The binder covered a mostly helical surface on an archaeal 30S ribosomal protein S17e, where aliphatic side chains lay among a few charged ones, next to a loop of glycine, isoleucine, proline and phenylalanine. The binder was a nanobody, and both chains are numbered sequentially here, without an antibody numbering scheme. All structures and binding effects were computed rather than measured, so they may be mistaken.

Target sequence: MGKAVPKNVKTRAGILLQVKPELFGAEFEKNKQALGTLGIPFSKTVRNLVTGYITREVKKKANKEKRQQAAKKPVVA

Starting nanobody: QVQLVESGGGLVQAGGSLRLSCAASGSTEGLLSMGWYRQAPGKERELVAAISRGGITLYADSVKGRFTISRDNAKNTVYLQMNSLKPEDTAVYYCNFLFRDTDSGDFRLTDYWGKGTPVTVSS

Backbone model:
Amino acid sequence: MGKAVPKNVKTRAGILLQVKPELFGAEFEKNKQALGTLGIPFSKTVRNLVTGYITREVKKKANKEKRQQAAKKPVVA
Amino acid sequence: QVQLVESGGGLVQAGGSLRLSCAASGSTEGLLSMGWYRQAPGKERELVAAISRGGITLYADSVKGRFTISRDNAKNTVYLQMNSLKPEDTAVYYCNFLFRDTDSGDFRLTDYWGKGTPVTVSS
Repeated sequence: MGKAVPKNVKTRAGILLQVKPELFGAEFEKNKQALGTLGIPFSKTVRNLVTGYITREVKKKANKEKRQQAAKKPVVA
Repeated sequence: QVQLVESGGGLVQAGGSLRLSCAASGSTEGLLSMGWYRQAPGKERELVAAISRGGITLYADSVKGRFTISRDNAKNTVYLQMNSLKPEDTAVYYCNFLFRDTDSGDFRLTDYWGKGTPVTVSS
């Protein structure tokens, strides 16, 4: 957990999620397309690393929300 | 400082068409992409379409095949052609221009939003 993600990748992914949260979801290929529409001159390697980090962060947020919702699930027949 | 002015919204019957325009004034140095977003009452703002400076486009699944984004670089204007409109398309539509800070070596992004143009699609 937290291994080998370059700091500049984390920083750039964080900025993108802050500025353009509406573009990104839980699917890597869709996120890669979305990142491409922003016109940032990333190398192919950096683009893929940033895309991967964005995808993991979105999935992590979604999973946290599911656990919180399940913990509050009412006991109903 | 960049100011964005949307136009072209309004009331239209289902199945109809509208063309939205968004023009930027001020400096466009550092412009990366332009796009259209929409927000219906009680819902989060969502992407409709985006286009990069290089012409790469993205569409929300709900509008593919019906909406077309385009740009006029000479006028610093982005357009959204909306065909086959449905009541579900009713929302306030916002244009957005994304810039990179060219004065710094740091990765810094700034976006600008229009004030919004309402679109109502009646059945």

At the start, the nanobody's CDR3 lay across the target's Arg12, Ile15, Leu16, Val19 and Lys20, while CDR1 and CDR2 met Thr37, Leu38 and their neighbors. Framework residues reached the target's Lys20, Glu22, Leu23 and Lys30. Each design was made from the best one so far, the incumbent, and compared with it.

## Design 1: D111Q

The binder's Asp111, in CDR3, rested against the target's Val19 and formed a salt bridge with Lys20. Changing it to glutamine was predicted to be harmless but no improvement, so the incumbent stayed. Gln111 still touched Val19 and hydrogen-bonded to its backbone and to Lys20. These neutral bonds probably made up for the lost charge pair.

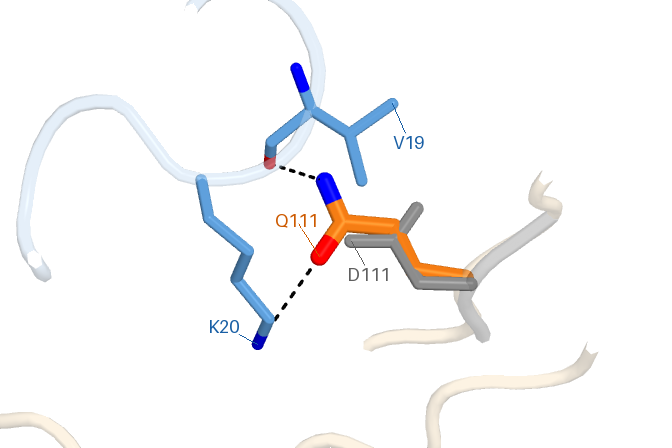
D111Q beside the target's Val19 and Lys20, with the old side chain gray, the new one orange and target residues blue. Each close-up shows one of several predicted models, with close polar atoms joined by dashes; the text goes by what most predictions agree on, which may be fewer bonds.

## Design 2: S52D

In CDR2, Ser52 sat against the target's Thr37, and their backbones shared a hydrogen bond. With aspartate there, predicted binding was weaker. Asp52 touched Thr37 and Gly39 but lacked the backbone bond, and the binder's Leu109 picked up the target's Val19. A larger, charged side chain may have kept the main chains apart.

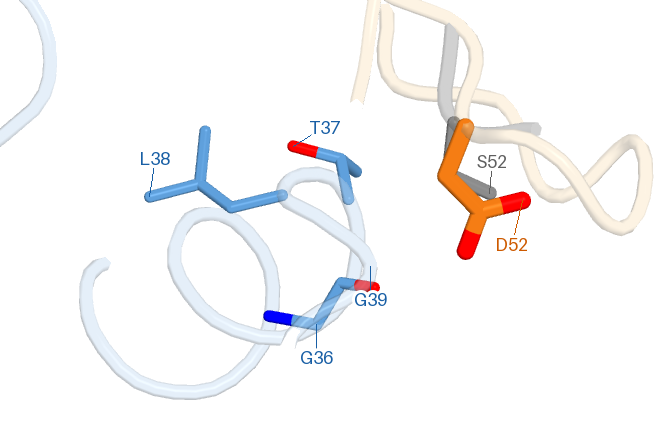
S52D with target residues Gly36 to Gly39.

## Design 3: L32Q, S33I and I56V

In CDR1, Leu32 only grazed the target's Leu38, Gly39 and Ile40, while Ser33 lay against Leu38. Ile56, in CDR2, hardly reached Gly36 and Thr37. Mutating all three gave a predicted loss. The nanobody could not be placed reliably on the target, leaving no new contacts to read and no way to single out a mutation.

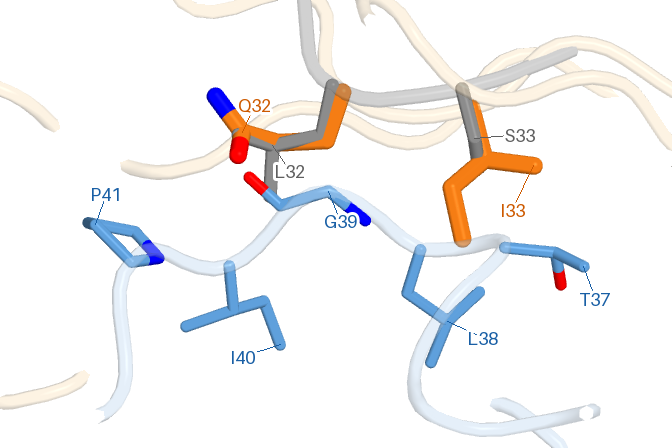
S33I and L32Q, overlaid on the earlier pose, with target residues Thr37 to Pro41.

## Design 4: L32S

Leu32, with its loose hold on the target's Leu38, Gly39 and Ile40, was next changed alone, to serine. Predicted binding was stronger, and this design became the incumbent. Ser32 hydrogen-bonded to the backbone of Leu38 and Gly39. The binder's Ser33 also gained a bond to the Thr37 backbone, and its Arg100 settled against Ile40 and Pro41. Exposed main chain offers polar partners that a leucine side chain cannot use, and a small hydroxyl probably let CDR1 approach and satisfy them.

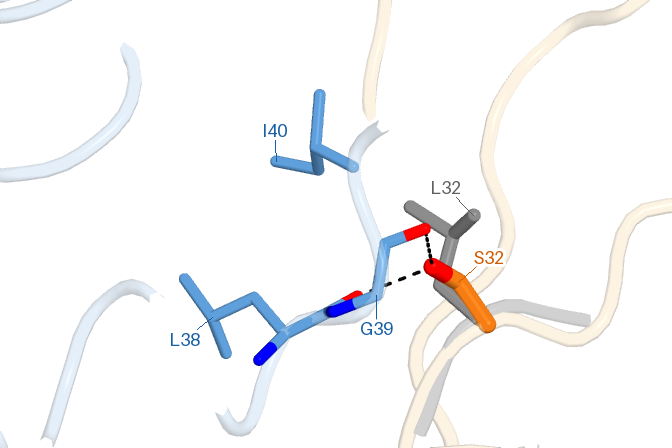
L32S beside the target's Leu38, Gly39 and Ile40.

## Design 5: S52N, L58Y and D111L

In the new incumbent, Ser52 kept its backbone bond to the target's Thr37, Leu58 of CDR2 touched Ala34, and Asp111 contacted only Val19. Together the mutations were predicted to be harmful. Asn52 bonded to the Gly36 backbone instead, Tyr58 lay on Thr37, and Leu111 met Val19 and Lys20. The binder's Ile56 lost contact with Thr37, and its Asp61 lost a salt bridge to Lys30. The missing backbone bond at position 52 echoed Design 2, although any of the mutations could have contributed.

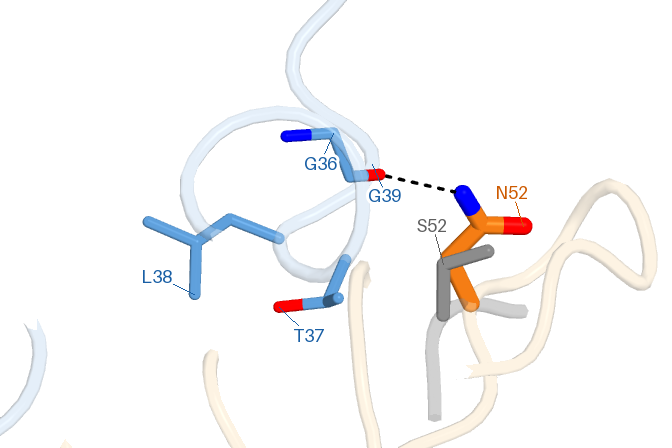
S52N with target residues Gly36 to Gly39.

## Design 6: S32D, N96V and D111E

Ser32 was bonded to the target's backbone at Leu38 and Gly39. In CDR3, Asn96 hydrogen-bonded to Lys20 and Asp111 touched Val19. Replacing them brought a large predicted loss, with no dependable model of the complex. Aspartate cannot donate hydrogen bonds as serine does, and valine offers lysine no polar partner, but neither effect was isolated.

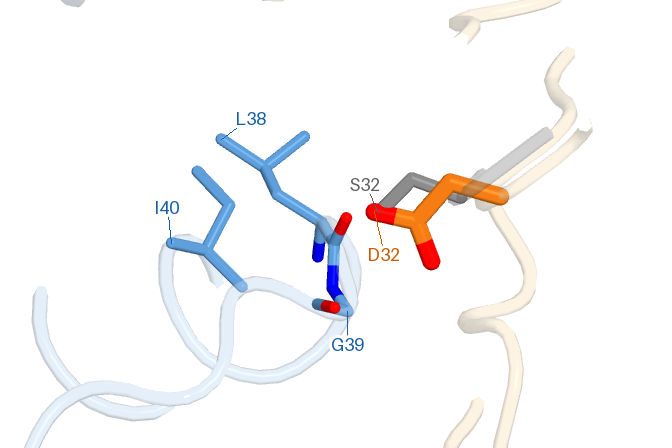
S32D, overlaid on the earlier pose, near the target's Leu38, Gly39 and Ile40.

## Design 7: S32G

Glycine removed the side chain of Ser32, the binder residue bonded to the target's Leu38 and Gly39 main chain. Predicted binding was much weaker, and the nanobody's position became uncertain. Losing the hydroxyl cannot be the whole explanation, since the original leucine had none either. Glycine may also have made CDR1 too flexible.

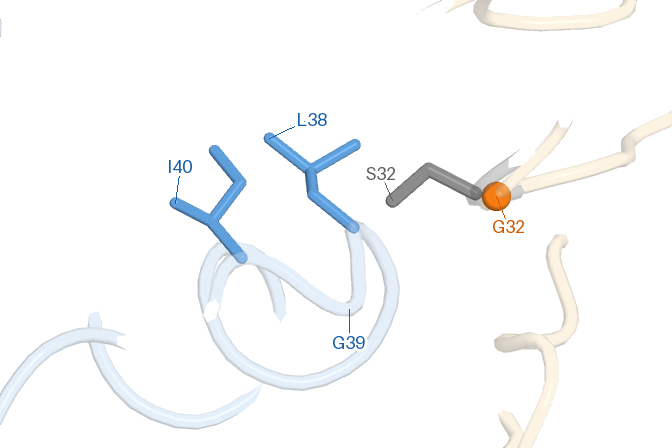
S32G beside the target's Leu38, Gly39 and Ile40.

## Design 8: S33A

The neighboring Ser33 hydrogen-bonded to the backbone of the target's Thr37 and rested on Leu38. Alanine here was predicted to be very harmful, and no reliable binding arrangement emerged. The two side chains differ only by a hydroxyl, which suggests that this group helped seat CDR1 against the target.

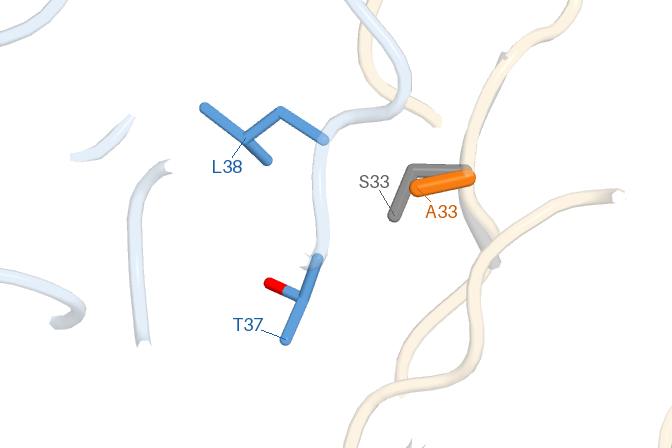
S33A, overlaid on the earlier pose, near the target's Thr37 and Leu38.

## Design 9: T57S

Thr57, in CDR2, only brushed the target's Thr37. Serine left predicted binding essentially unchanged, and the incumbent was retained. Ser57 was just as marginal a contact, so the missing methyl group had probably been doing little.

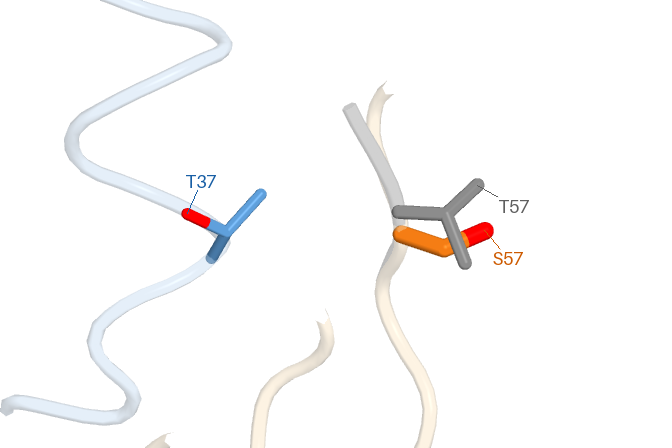
T57S near the target's Thr37.

## Design 10: N96R, F107W and D111N

Phe107, in CDR3, filled a largely hydrophobic patch formed by the target's Arg12, Ile15, Leu16, Ile40 and Phe42. It was mutated along with Asn96, the partner of Lys20, and Asp111, which touched Val19. A large predicted loss followed, without a trustworthy pose. Arginine might have repelled Lys20, or tryptophan might have overfilled the patch; this design could not separate those possibilities.

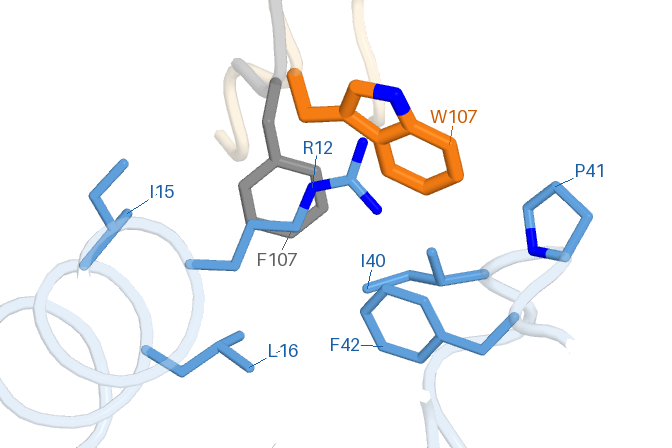
F107W among the target's Arg12, Ile15, Leu16, Ile40, Pro41 and Phe42.

## Design 11: L109H

Leu109, also in CDR3, nestled against the target's Ile15, Leu16 and Ile40. With histidine in its place, predicted binding was far weaker and the complex could not be modelled with confidence. Those neighbors are all aliphatic, so a polar ring would probably have been buried without hydrogen-bond partners.

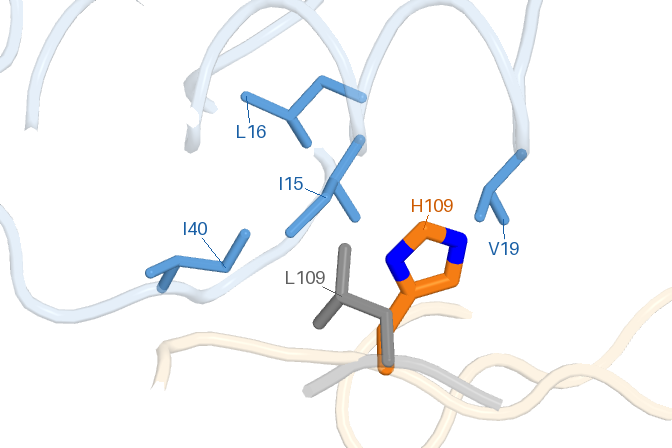
L109H, overlaid on the earlier pose, near the target's Ile15, Leu16, Val19 and Ile40.

## Design 12: F107P

Proline replaced Phe107, whose ring spanned the target's Arg12, Ile15, Leu16, Ile40 and Phe42. The mutation was predicted to be severely harmful, leaving no credible placement for the nanobody. Proline is short and restricts the backbone, so it may have both emptied the patch and bent CDR3.

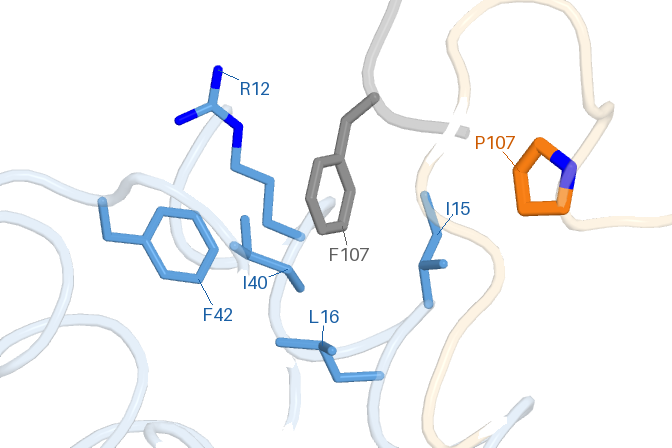
F107P, overlaid on the earlier pose, near the target's Arg12, Ile15, Leu16, Ile40 and Phe42.

## Design 13: S32N, L98M and D111Q

Leu98, in CDR3, lay against the target's Lys20 and Leu38. It changed together with Ser32, bonded to the Leu38 and Gly39 backbone, and Asp111, next to Val19. The combination produced a large predicted loss and an unresolved pose. D111Q had been tolerated in Design 1, so the bulkier Asn32 and the more flexible Met98 were likelier causes, though neither was tested alone.

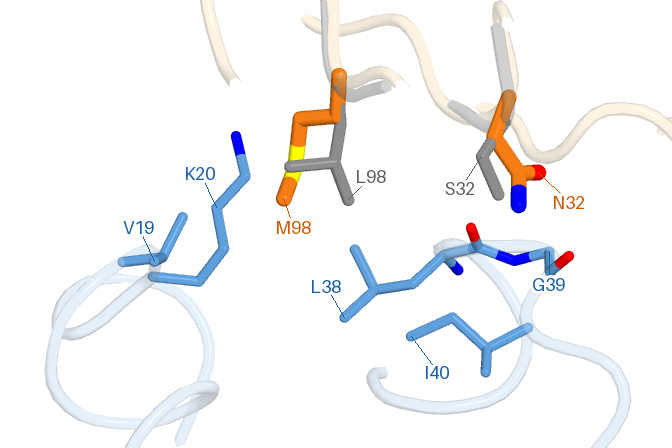
L98M and S32N, overlaid on the earlier pose, near the target's Val19, Lys20, Leu38, Gly39 and Ile40.

## Design 14: R100S

Arg100, in CDR3, leaned on Ile40 and Pro41 of the target's loop. Shortening it to serine made predicted binding weaker. Ser100 reached only Ile40, although the binder's Thr102 took up Pro41 and Leu109 gained Val19. Farther away, Ser32 lost its bond to Gly39, Ser52 its backbone bond to Thr37, and Leu47 its contact with Leu23. Arginine's long side chain may have braced the whole nanobody through packing, as it had no salt bridge to the target.

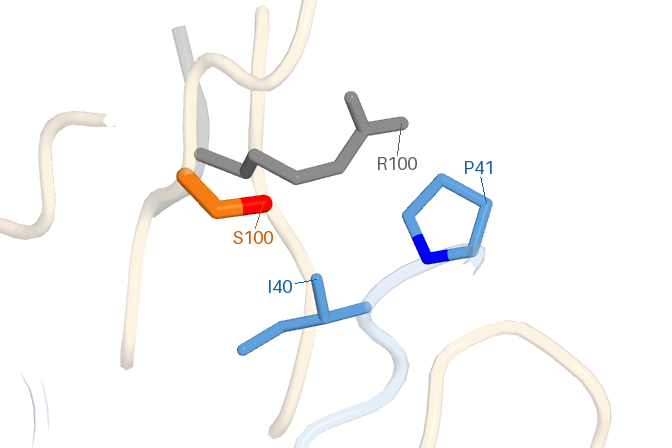
R100S beside the target's Ile40 and Pro41.

## Design 15: L58I, L98P and F107N

Three hydrophobic binder residues were mutated: Leu58 on the target's Ala34, Leu98 on Lys20 and Leu38, and Phe107 in the patch around Ile15 and Leu16. Predicted binding was much weaker, and no convincing complex was found. Proline could have distorted CDR3, and asparagine is a poor match for a greasy surface, but their separate effects remained unknown.

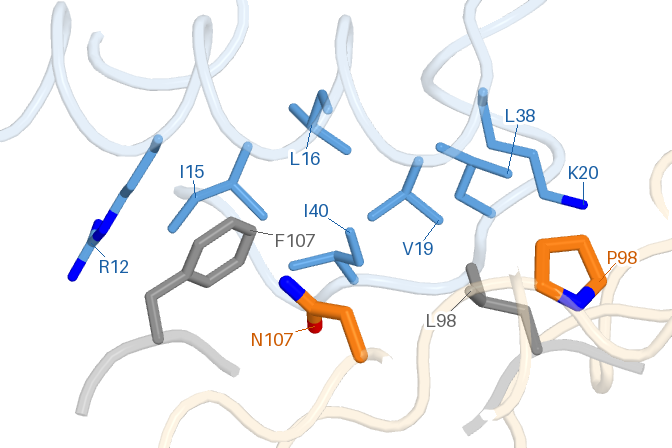
F107N and L98P, overlaid on the earlier pose, near target residues including Ile15, Leu16, Lys20, Leu38 and Ile40.

## Design 16: D111Q

The mutation from Design 1 returned, now alongside Ser32, where Asp111 touched the target's Val19 but had no salt bridge to Lys20. It gave a predicted gain, making this design the incumbent. Gln111 kept the Val19 contact and hydrogen-bonded to the Val19 backbone and to Lys20. In the framework, Tyr37 gained a hydrogen bond to the target's Glu22, while the salt bridges from Arg45 to Glu22 and Asp61 to Lys30 disappeared. Glutamine probably helped this time because its bonds no longer had to pay for a charge pair lost at the same position.

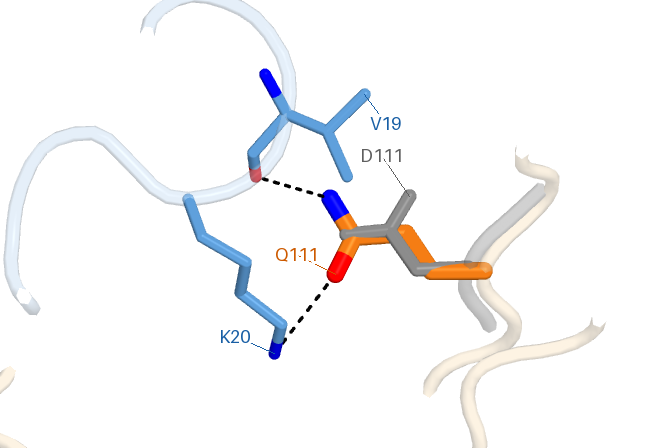
D111Q beside the target's Val19 and Lys20.

## Design 17: L58Y

Leu58 now rested on the target's Ala34 and Thr37. Tyrosine, introduced alone, was predicted to be harmful. Tyr58 lay on Gly36 and Thr37 and hydrogen-bonded to the Gly36 backbone. The binder's Ala50 also met Thr37, but Tyr37 lost its bond to Glu22. The contacts did not clearly explain the outcome, though the ring may have sat awkwardly after leaving Ala34.

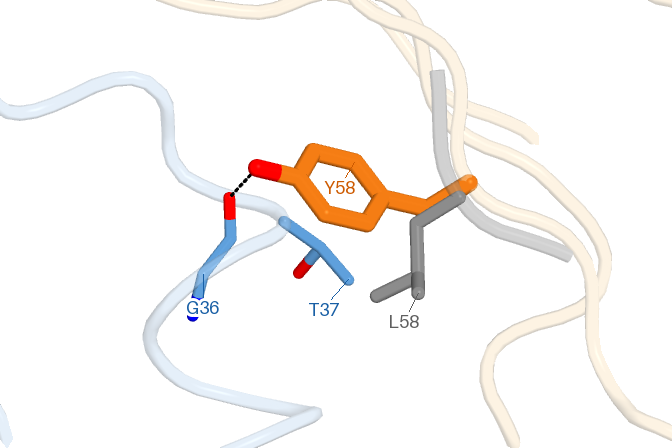
L58Y near the target's Gly36 and Thr37, with the old binder overlaid on the new pose.

## Design 18: T57A, L58Y and F107L

Thr57 scarcely touched the target's Thr37, Leu58 lay on Ala34 and Thr37, and Phe107 covered Arg12, Ile15, Leu16, Ile40 and Phe42. As a set, the mutations were predicted to be helpful, and all three passed into the new incumbent.

Ala57 remained peripheral, and Leu107 kept the patch except for Phe42. Tyr58 now lay along the helix at Lys30, Gln33 and Ala34. The Arg45 and Asp61 salt bridges returned and Ala50 met Thr37, while the binder lost the Tyr37 bond to Glu22, the Gln111 bond to Lys20 and the Leu109 contact with Ile40. Since L58Y alone had been a predicted loss, its companions perhaps let the nanobody settle so that the ring fitted. No single mutation could be credited.

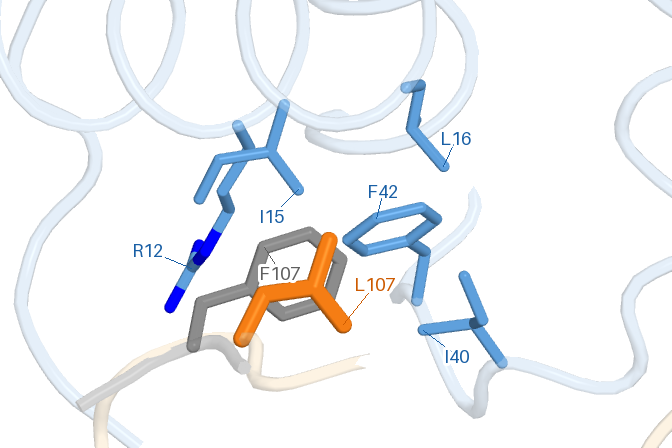
F107L among the target's Arg12, Ile15, Leu16, Ile40 and Phe42.

## Design 19: L107Y

Leu107 sat among the target's Arg12, Ile15, Leu16 and Ile40. Exchanging it for tyrosine caused a large predicted loss, and the nanobody no longer had a well-defined position. Phenylalanine had fitted earlier, so an aromatic ring was not in itself the likely problem. The hydroxyl may have been buried without a partner, or this incumbent may have left less room.

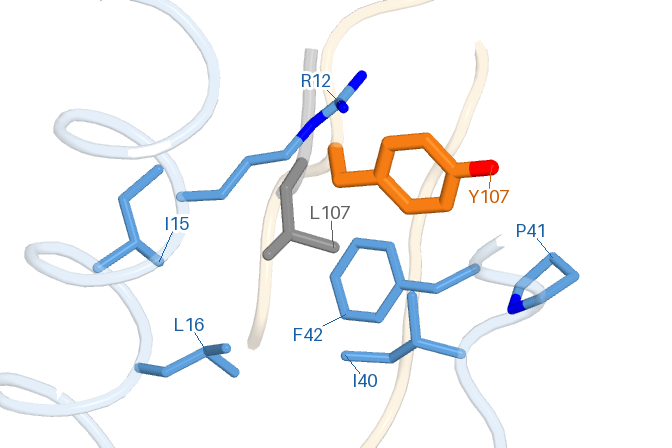
L107Y, overlaid on the earlier pose, near the target's Arg12, Ile15, Leu16, Ile40, Pro41 and Phe42.

## What the predictions favored

Design 18 was the best overall, carrying L32S, T57A, L58Y, F107L and D111Q. Its predicted binding was far stronger than that of the starting nanobody, and its interface was modelled with confidence.

Final nanobody: QVQLVESGGGLVQAGGSLRLSCAASGSTEGLSSMGWYRQAPGKERELVAAISRGGIAYYADSVKGRFTISRDNAKNTVYLQMNSLKPEDTAVYYCNFLFRDTDSGDLRLTQYWGKGTPVTVSS

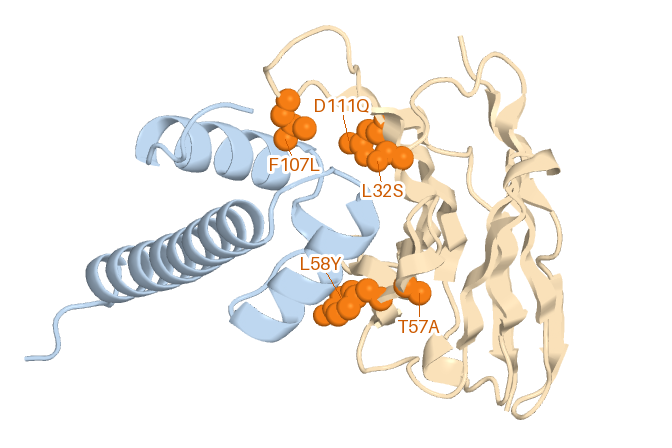
The final complex, with the target pale blue, the binder pale orange and side chains that differ from the start as orange spheres.

Against the target's backbone from Thr37 to Gly39, the predictions favored small polar residues: serine at binder positions 32, 33 and 52. On the patch around Ile15, Leu16 and Ile40, they favored nonpolar side chains, with leucine or phenylalanine at 107 and leucine at 109. The long Arg100 suited the target's Ile40 and Pro41.

Around the target's Val19 and Lys20, the favored design had Gln111, Asn96 and Leu98, although the last two were never varied alone. Its framework paired Arg45 with the target's Glu22 and Asp61 with Lys30. Position 57 appeared permissive, whereas tyrosine at 58 was favored only in company with T57A and F107L.

The changes to avoid, by these predictions, were stripping the hydroxyl from Ser32 or Ser33, enlarging Ser52, shortening Arg100 to serine, and placing proline or a polar ring in the hydrophobic patch.